Researcher: The target is an SRPBCC family protein from Pseudomonadota: METLIETDRATIFDILADLRHYGDWLPHSLVFKGTTAISPGPIGVGTTYVETSPWGTRRGVVTVIDRPDRIAYWQPMTLSPRWLGTVFVRVEDSLAPVGFSTLLRRDLQLRFRGVVTLAAPIVARSFVSEIERIQKWLKSHAEARTAAAAVT

The starting binder is an 88-residue minibinder: MSREKRLAFANMVKQFALVLKEDDDNDDDDKELIKLGEKAFKVLKNSDDEEERKKERDKFMDKLKKMKDEGDEELASTFKELENVLKQ

This is the structural model for those sequences.
Amino acid sequence: METLIETDRATIFDILADLRHYGDWLPHSLVFKGTTAISPGPIGVGTTYVETSPWGTRRGVVTVIDRPDRIAYWQPMTLSPRWLGTVFVRVEDSLAPVGFSTLLRRDLQLRFRGVVTLAAPIVARSFVSEIERIQKWLKSHAEARTAAAAVT
Amino acid sequence: MSREKRLAFANMVKQFALVLKEDDDNDDDDKELIKLGEKAFKVLKNSDDEEERKKERDKFMDKLKKMKDEGDEELASTFKELENVLKQ
Repeated sequence: METLIETDRATIFDILADLRHYGDWLPHSLVFKGTTAISPGPIGVGTTYVETSPWGTRRGVVTVIDRPDRIAYWQPMTLSPRWLGTVFVRVEDSLAPVGFSTLLRRDLQLRFRGVVTLAAPIVARSFVSEIERIQKWLKSHAEARTAAAAVT
Repeated sequence: MSREKRLAFANMVKQFALVLKEDDDNDDDDKELIKLGEKAFKVLKNSDDEEERKKERDKFMDKLKKMKDEGDEELASTFKELENVLKQ
């Protein structure tokens, strides 16, 4: 999924990398109720986190940080109820300059294990809808942040 | 392997093992993979011996590869993600 955001790559990258403050701009949904148990220290490759929601629990690791171009996460998910099985989730954000703007590409990869495989299209659509929601709020927040910086 | 990559790999193995343990439906292969993952995580975090770290990492990766090759294709993406971290 691609979104054109009217600001520079560094502004967007720094928002995406700042896992501790996602709740400042990203409202709760059925899939996202905040990011918790973030491993201590600066956010970097190897950082772990937990995201619990009505859908289940994602236990993630930051796998790539290449400022200002790329950030990636691997976050296997135990579903609720647990007998449905597991979803292995990979997200990669790529940032490319387009004039003074940035093209954000968010790639989602899902692999299903267990009974949930029978419902894979429904689950995948829910993840895509969540990515669309995130892109919308990220765009608004990043553009507002640049406008605020220009006033000071 | 850099310390940053070793930490990422170890933490991925830990998160993977935790997710497998939370699954209600674990067969004998899953249980062995979890045990190997827990051992690899502990050794990667705690051992000063590079050969010991490589040995336990390879045991886990070999079992994971065998399981995916023998029909558990759902694990292929996990294997690829872990392999990618080792290549960086």

Where does it sit?

Modeller: Mostly across the target's strands. Binder helix 1 runs from target V45 over V61 and W74 to R59, while helix 4 meets target W74, F88, R90 and R113. Every structure and binding effect here is a prediction, and no binder has been made or tested.

Researcher: The first trial is E4A with N11H, in helix 1. E4 touches target V45, and N11 hydrogen-bonds to the target's G46 backbone beside T48 and V61.

Modeller: The pair is computed to be unfavorable. A4 still touches V45 and H11 still meets T48 and V61, but the G46 bond disappears, as does binder Q15's bond to the target's G60 backbone. Histidine may fit this backbone edge less well than a small amide.

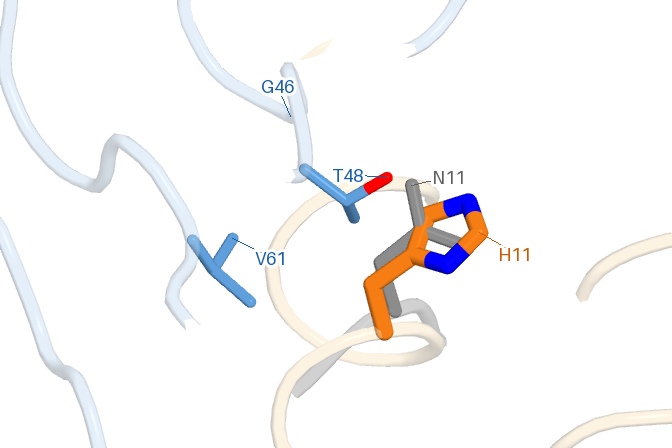
N11H beside target G46, T48 and V61, with the old side chain gray, the new one orange and target residues blue. In every panel, a dashed line is a polar contact in that particular model; a bond that most other predictions lack is treated as absent in the text.

Researcher: What about N11L with E74R? N11 has that backbone bond, and E74, in helix 4, lies against target R111, F112 and R113.

Modeller: These are computed to be strongly unfavorable, with no reliable placement of the binder. Leucine's side chain cannot hydrogen-bond, and the new arginine would face target arginines. Either could be responsible.

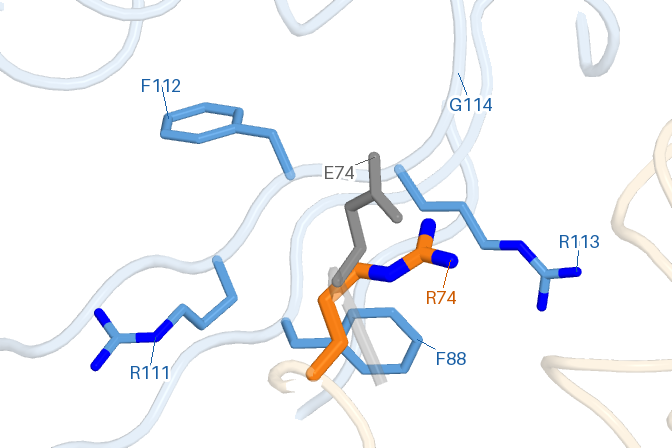
E74R with target F88, R111, F112 and R113.

Researcher: Next are E51K and D72K. E51, in helix 3, has no lasting target contact, and loop residue D72 forms a salt bridge with target R113.

Modeller: The computed effect is neutral, so the parent stays. K51 remains off the interface and K72 puts a like charge near R113. However, binder L20, D23 and D25 now engage that arginine, which may compensate.

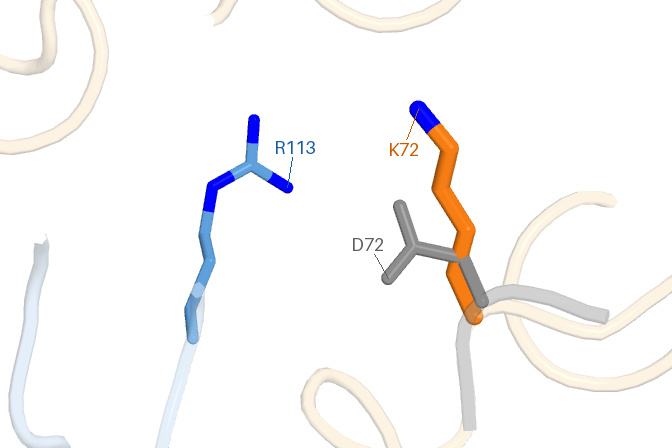
D72K near target R113.

Researcher: And M12F with E81N? M12, in helix 1, covers target V61, T63 and W74. E81, in helix 4, touches target W74 and pairs with R90.

Modeller: That combination is computed to be unfavorable. F12 keeps methionine's partners, but N81 touches only T63, and binder F16 loses target F88. The missing salt bridge may matter, or the rigid ring may displace its neighbors.

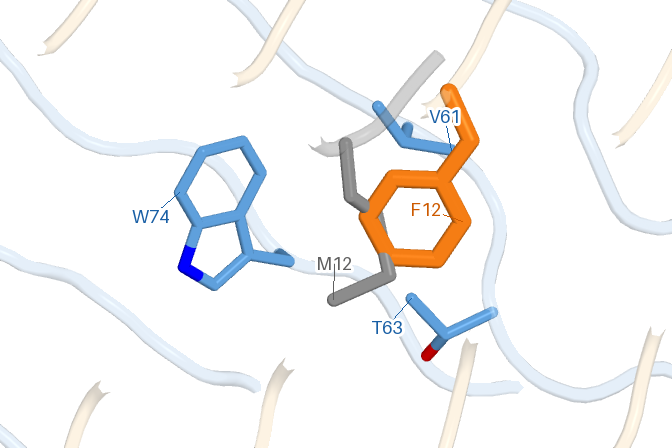
M12F against target V61, T63 and W74.

Researcher: Suppose L18I accompanies D72K. L18, in helix 1, rests against target R59, and D72 pairs with target R113.

Modeller: Together they are computed to be favorable, and this becomes the parent. I18 still meets R59, while binder L20, D23 and N26 gather around R113 despite K72's charge. Since D72K was part of a neutral pair, isoleucine may be helping, but the contacts don't show how.

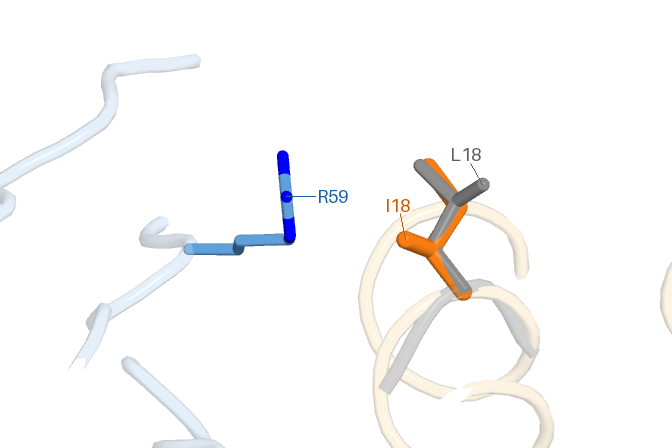
L18I beside target R59.

Researcher: Now D30F and E81L. D30, in helix 2, has a salt bridge to target R113, and E81 has one to target R90.

Modeller: The computed result is strongly unfavorable. F30 lies against R113 and L81 against target W74, but both bridges vanish, along with binder E74's bridge to R113. Hydrophobic contact seems a poor substitute for charge pairing here.

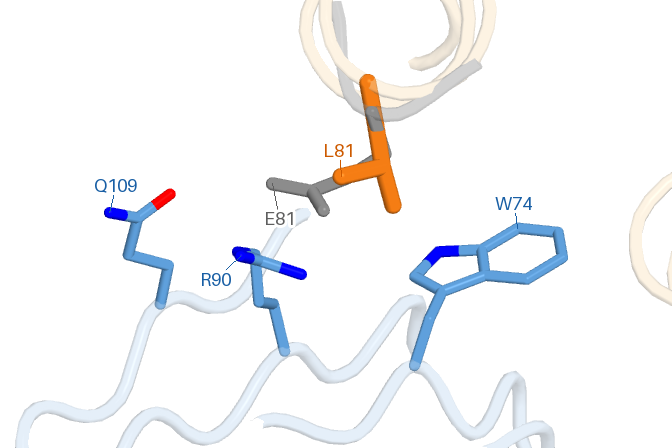
E81L with target W74, R90 and Q109.

Researcher: How about D30E with S77Y? D30 pairs with target R113, and S77, in helix 4, touches target R111.

Modeller: Those are computed to be unfavorable by a wide margin. E30 keeps the bridge, and Y77 meets target Q109 and hydrogen-bonds to R111, while binder L75 leaves target F88. The bulky ring might disturb helix 4, but the contacts hardly explain so large a loss.

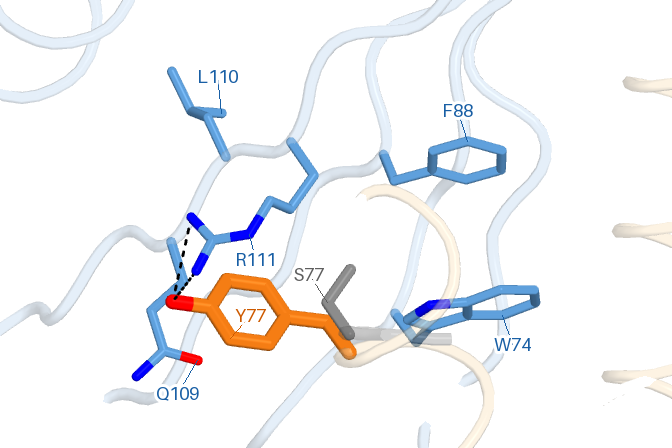
S77Y among target W74, F88, Q109 and R111.

Researcher: Then A8V with S77Q? A8, in helix 1, touches target V45, and S77 touches target R111.

Modeller: This pair is computed to be favorable, and both edits carry forward. V8 offers V45 more hydrophobic surface. Q77 lies against target F88 and hydrogen-bonds to W74 and the backbones of F88, V89 and Q109. A long amide can both donate and accept bonds, which plausibly suits these strands, though neither edit is isolated.

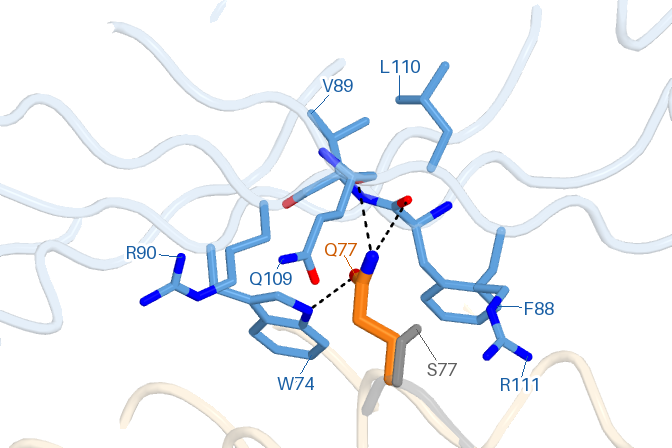
S77Q among target W74, F88, V89 and Q109.

Researcher: Take L7Y, M12I and N26L. In helix 1, L7 touches target G46 and M12 covers V61, T63 and W74. Loop residue N26 hydrogen-bonds to target R113.

Modeller: The set is computed to be favorable and gives the new parent. Y7 lies over G46, I12 keeps V61 and W74, and L26 only grazes R113. Binder D24 gains contact with target W83, including a backbone hydrogen bond. That bond or a snugger helix 1 could explain the gain.

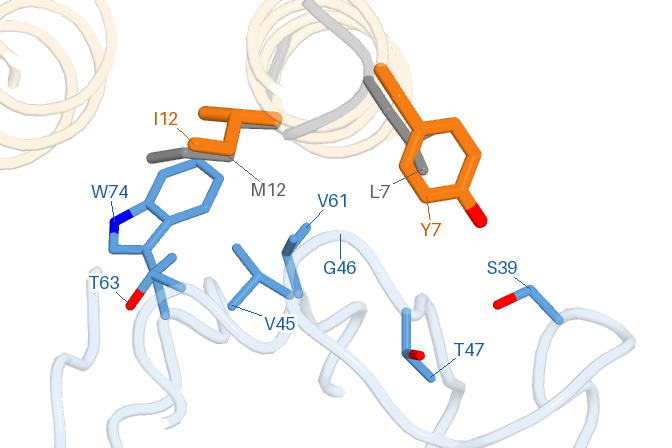
M12I and L7Y with target V45, G46, V61, T63 and W74.

Researcher: What happens with V8A and I12Q? V8 touches target V45 and G46, and I12 sits on target V61 and W74.

Modeller: They are computed to be very unfavorable. The binder shifts, and neither new residue holds a stable contact. Alanine was tolerated in earlier parents, so I suspect the polar glutamine facing a hydrophobic patch.

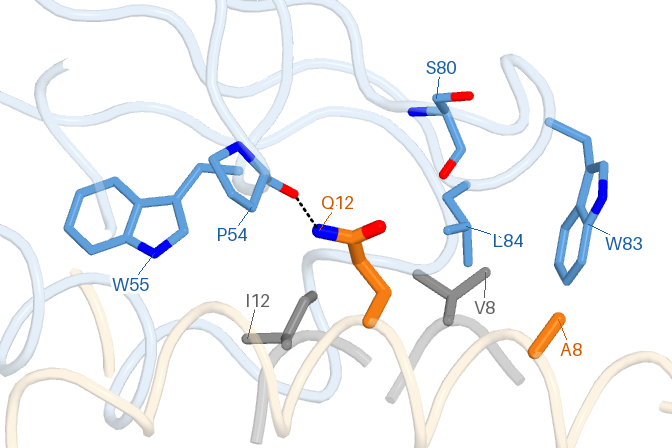
I12Q and V8A, with the old binder laid onto the new pose, near target P54, W55, W83 and L84.

Researcher: Consider Q15F and E22R, in helix 1. Q15 touches target T48, R59 and V61 and bonds to the Y49 and G60 backbones. E22 pairs with target R59, hydrogen-bonds to target T78 and touches R82.

Modeller: The computed outcome is unfavorable. F15 covers similar ground without the hydrogen bonds, and R22, despite a backbone bond to R82, brings positive charge next to R59. Repulsion in place of a salt bridge is a likely cost.

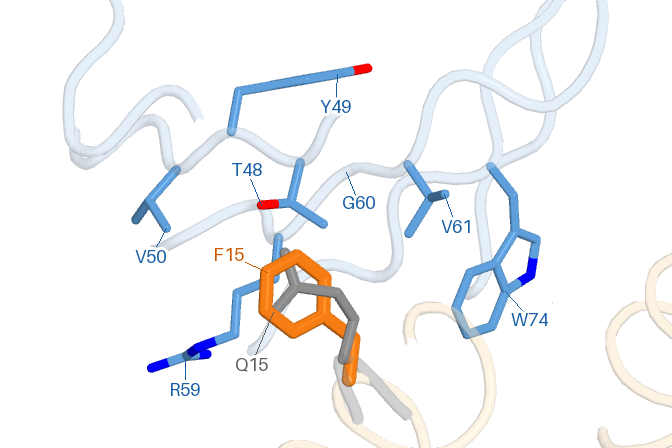
Q15F with target T48, Y49, R59, G60 and V61.

Researcher: And I12A, F16P and E22I? I12 covers target V61 and W74, F16 in the same helix meets W74 and F88, and E22 pairs with target R59.

Modeller: Strongly unfavorable, as computed, and no dependable pose emerges. Alanine removes hydrophobic bulk, proline tends to break helices, and isoleucine cannot form a salt bridge. Any of these might suffice.

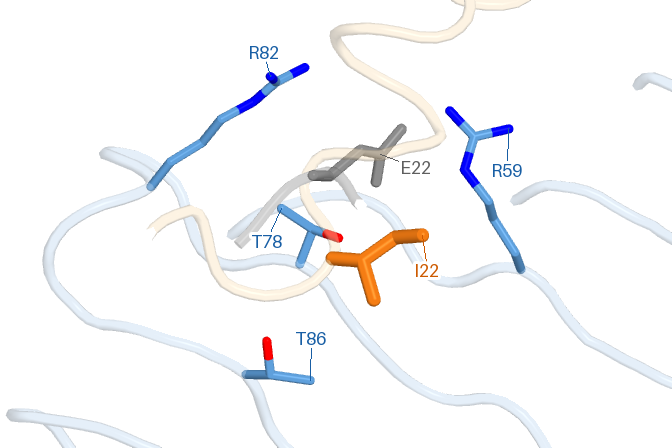
E22I laid onto the earlier design's pose, near target R59, T78 and R82.

Researcher: What of I12Q, E22F and L26A? I12 sits on target V61 and W74, E22 pairs with R59, and L26 brushes R113.

Modeller: This trial is also computed to be highly unfavorable, leaving the binder's position uncertain. L26 had little contact to lose, so the polar residue at 12 and the missing acid at 22 are likelier causes.

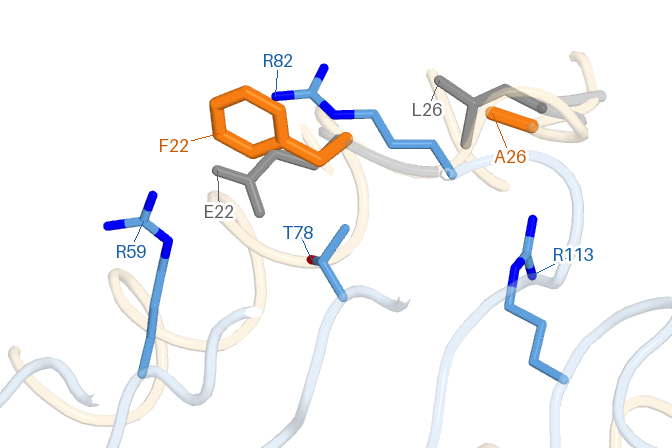
E22F and L26A laid onto the earlier design's pose, near target R59, T78, R82 and R113.

Researcher: Next, V8Q, V19A and K72E. V8 touches target V45 and G46, V19 in helix 1 meets target R59 and P76, and K72 is near target R113.

Modeller: A large unfavorable effect is computed, without a trustworthy pose. An acid at 72 should suit R113, and the starting design had one, so stripping hydrophobic surface from helix 1 seems the better explanation.

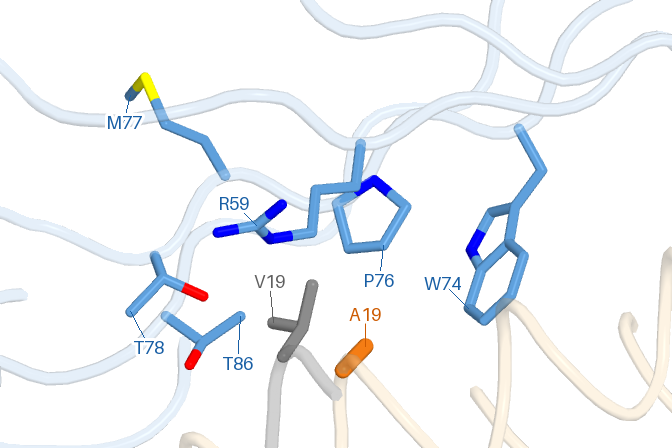
V19A with target R59, W74, P76 and T86.

Researcher: How does Q15F fare with Q77L? Q15 bonds to the target's Y49 and G60 backbones, and Q77 to target W74 and the F88, V89 and Q109 backbones.

Modeller: It is computed to make about no difference, and the parent is kept. F15 reaches W74, L77 lies against F88, V89, R90 and Q109, and binder E22 gains a bridge to target R82. New contacts may offset the lost hydrogen bonds. This also points toward E22R as the liability in the earlier Q15F pair.

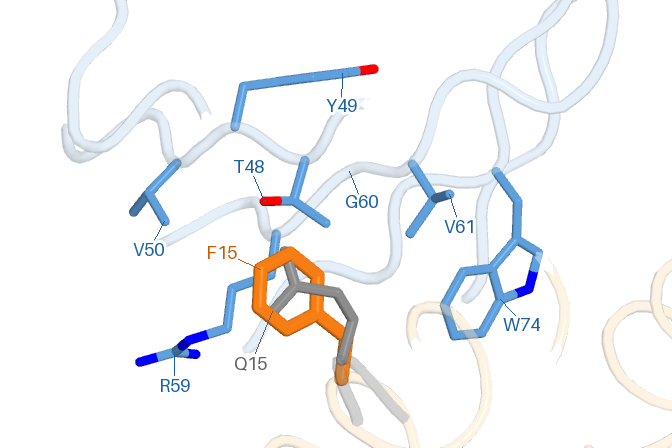
Q15F among target T48, R59, G60, V61 and W74.

Researcher: And D24S with E81D? Loop residue D24 touches target R82 and W83 and bonds to the W83 backbone. E81 touches target W74 and pairs with R90.

Modeller: Computed to be sharply unfavorable. S24 scarcely reaches its partners. D81 keeps the bridge but leaves W74, and binder Q77 loses its bond to W74 too. Both side chains may simply be too short, so retaining charge at 81 does not rescue this pair.

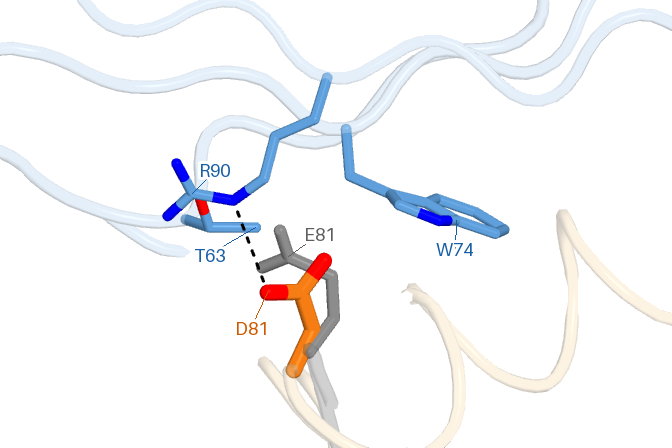
E81D with target T63, W74 and R90.

Researcher: Now V19F, L20R and E22A, all in helix 1. V19 meets target R59 and P76, L20 touches target R113, and E22 pairs with R59.

Modeller: The three are computed to be strongly unfavorable, and the binder finds no convincing position. Phenylalanine may crowd valine's space, arginine would face R113, and alanine gives up the salt bridge.

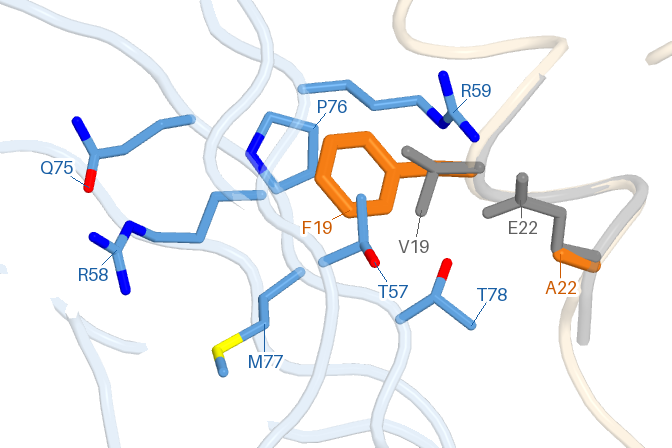
V19F and E22A laid onto the earlier design's pose, near target R59, P76 and T78.

Researcher: What about E22Q, Q77Y and T78I? E22 pairs with target R59, Q77 bonds to the target's strands, and binder T78, in helix 4, touches target W74.

Modeller: The change is computed to be unfavorable. Q22 retains the hydrogen bond to target T78 but not the bridge. Y77 trades glutamine's bonds for one to target R111, and I78 stays on W74. The lost charge or the tyrosine's bulk could account for it.

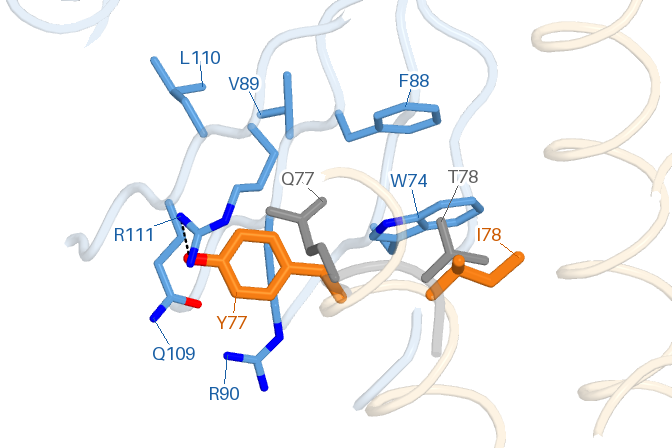
Q77Y and T78I with target W74, F88, R90, Q109 and R111.

Researcher: And I18F with E74L? I18 rests against target R59, while E74 touches target F88 and pairs with R113.

Modeller: That pair is computed to be unfavorable. F18 still meets R59 and L74 still meets F88 and R113, but the salt bridge goes, and binder D24 lets go of target R82 and W83. Either loss may contribute.

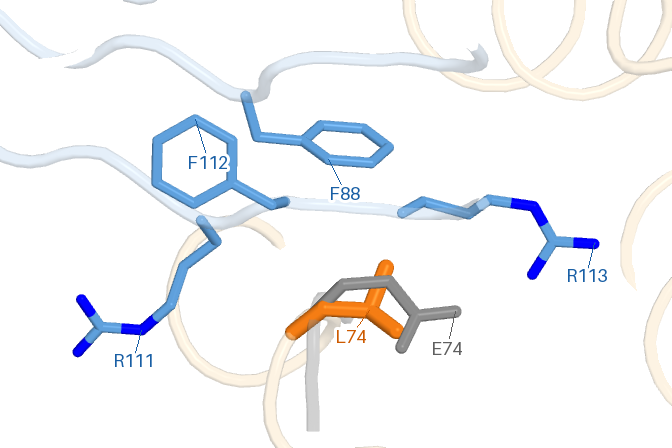
E74L with target F88, R111, F112 and R113.

Researcher: Which design is best overall?

Modeller: The one carrying L7Y, A8V, M12I, L18I, N26L, D72K and S77Q. It is computed to be far more favorable than the start, with a confidently predicted interface. Its sequence is: MSREKRYVFANIVKQFAIVLKEDDDLDDDDKELIKLGEKAFKVLKNSDDEEERKKERDKFMDKLKKMKDEGKEELAQTFKELENVLKQ

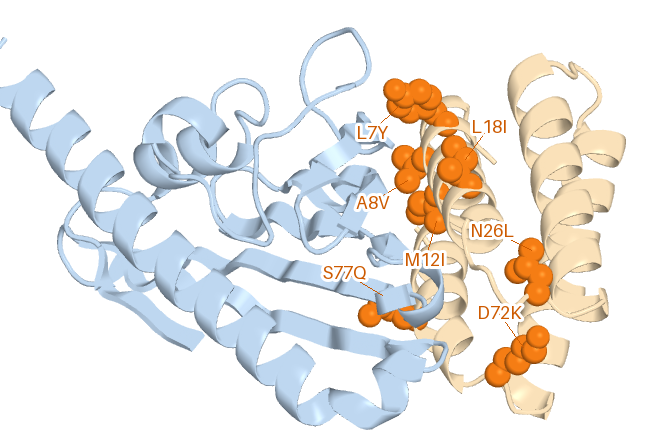
The whole final complex, with the target pale blue, the binder pale orange and side chains that differ from the start as orange spheres.

Researcher: So what does this target want from a binder?

Modeller: The predictions favor a hydrophobic face on helix 1: binder V8 on target V45, I12 and F16 around target W74, and I18 and V19 against target R59. They also favor acids facing the target's arginines, with binder E22 at R59, E81 at R90, and D23, D30 and E74 at R113. Binder N11 and D24 supply hydrogen bonds to the target backbone. So do Q15 and Q77, although swapping them together for phenylalanine and leucine is tolerated.

The predictions argue against polar or tiny residues at binder position 12, proline within helix 1, tyrosine at 77, shortening 24 and 81, and removing the acid at 22 or 74. Position 72 tolerates lysine, apparently because other residues engage target R113. Since edits always come in groups, these preferences remain inferences.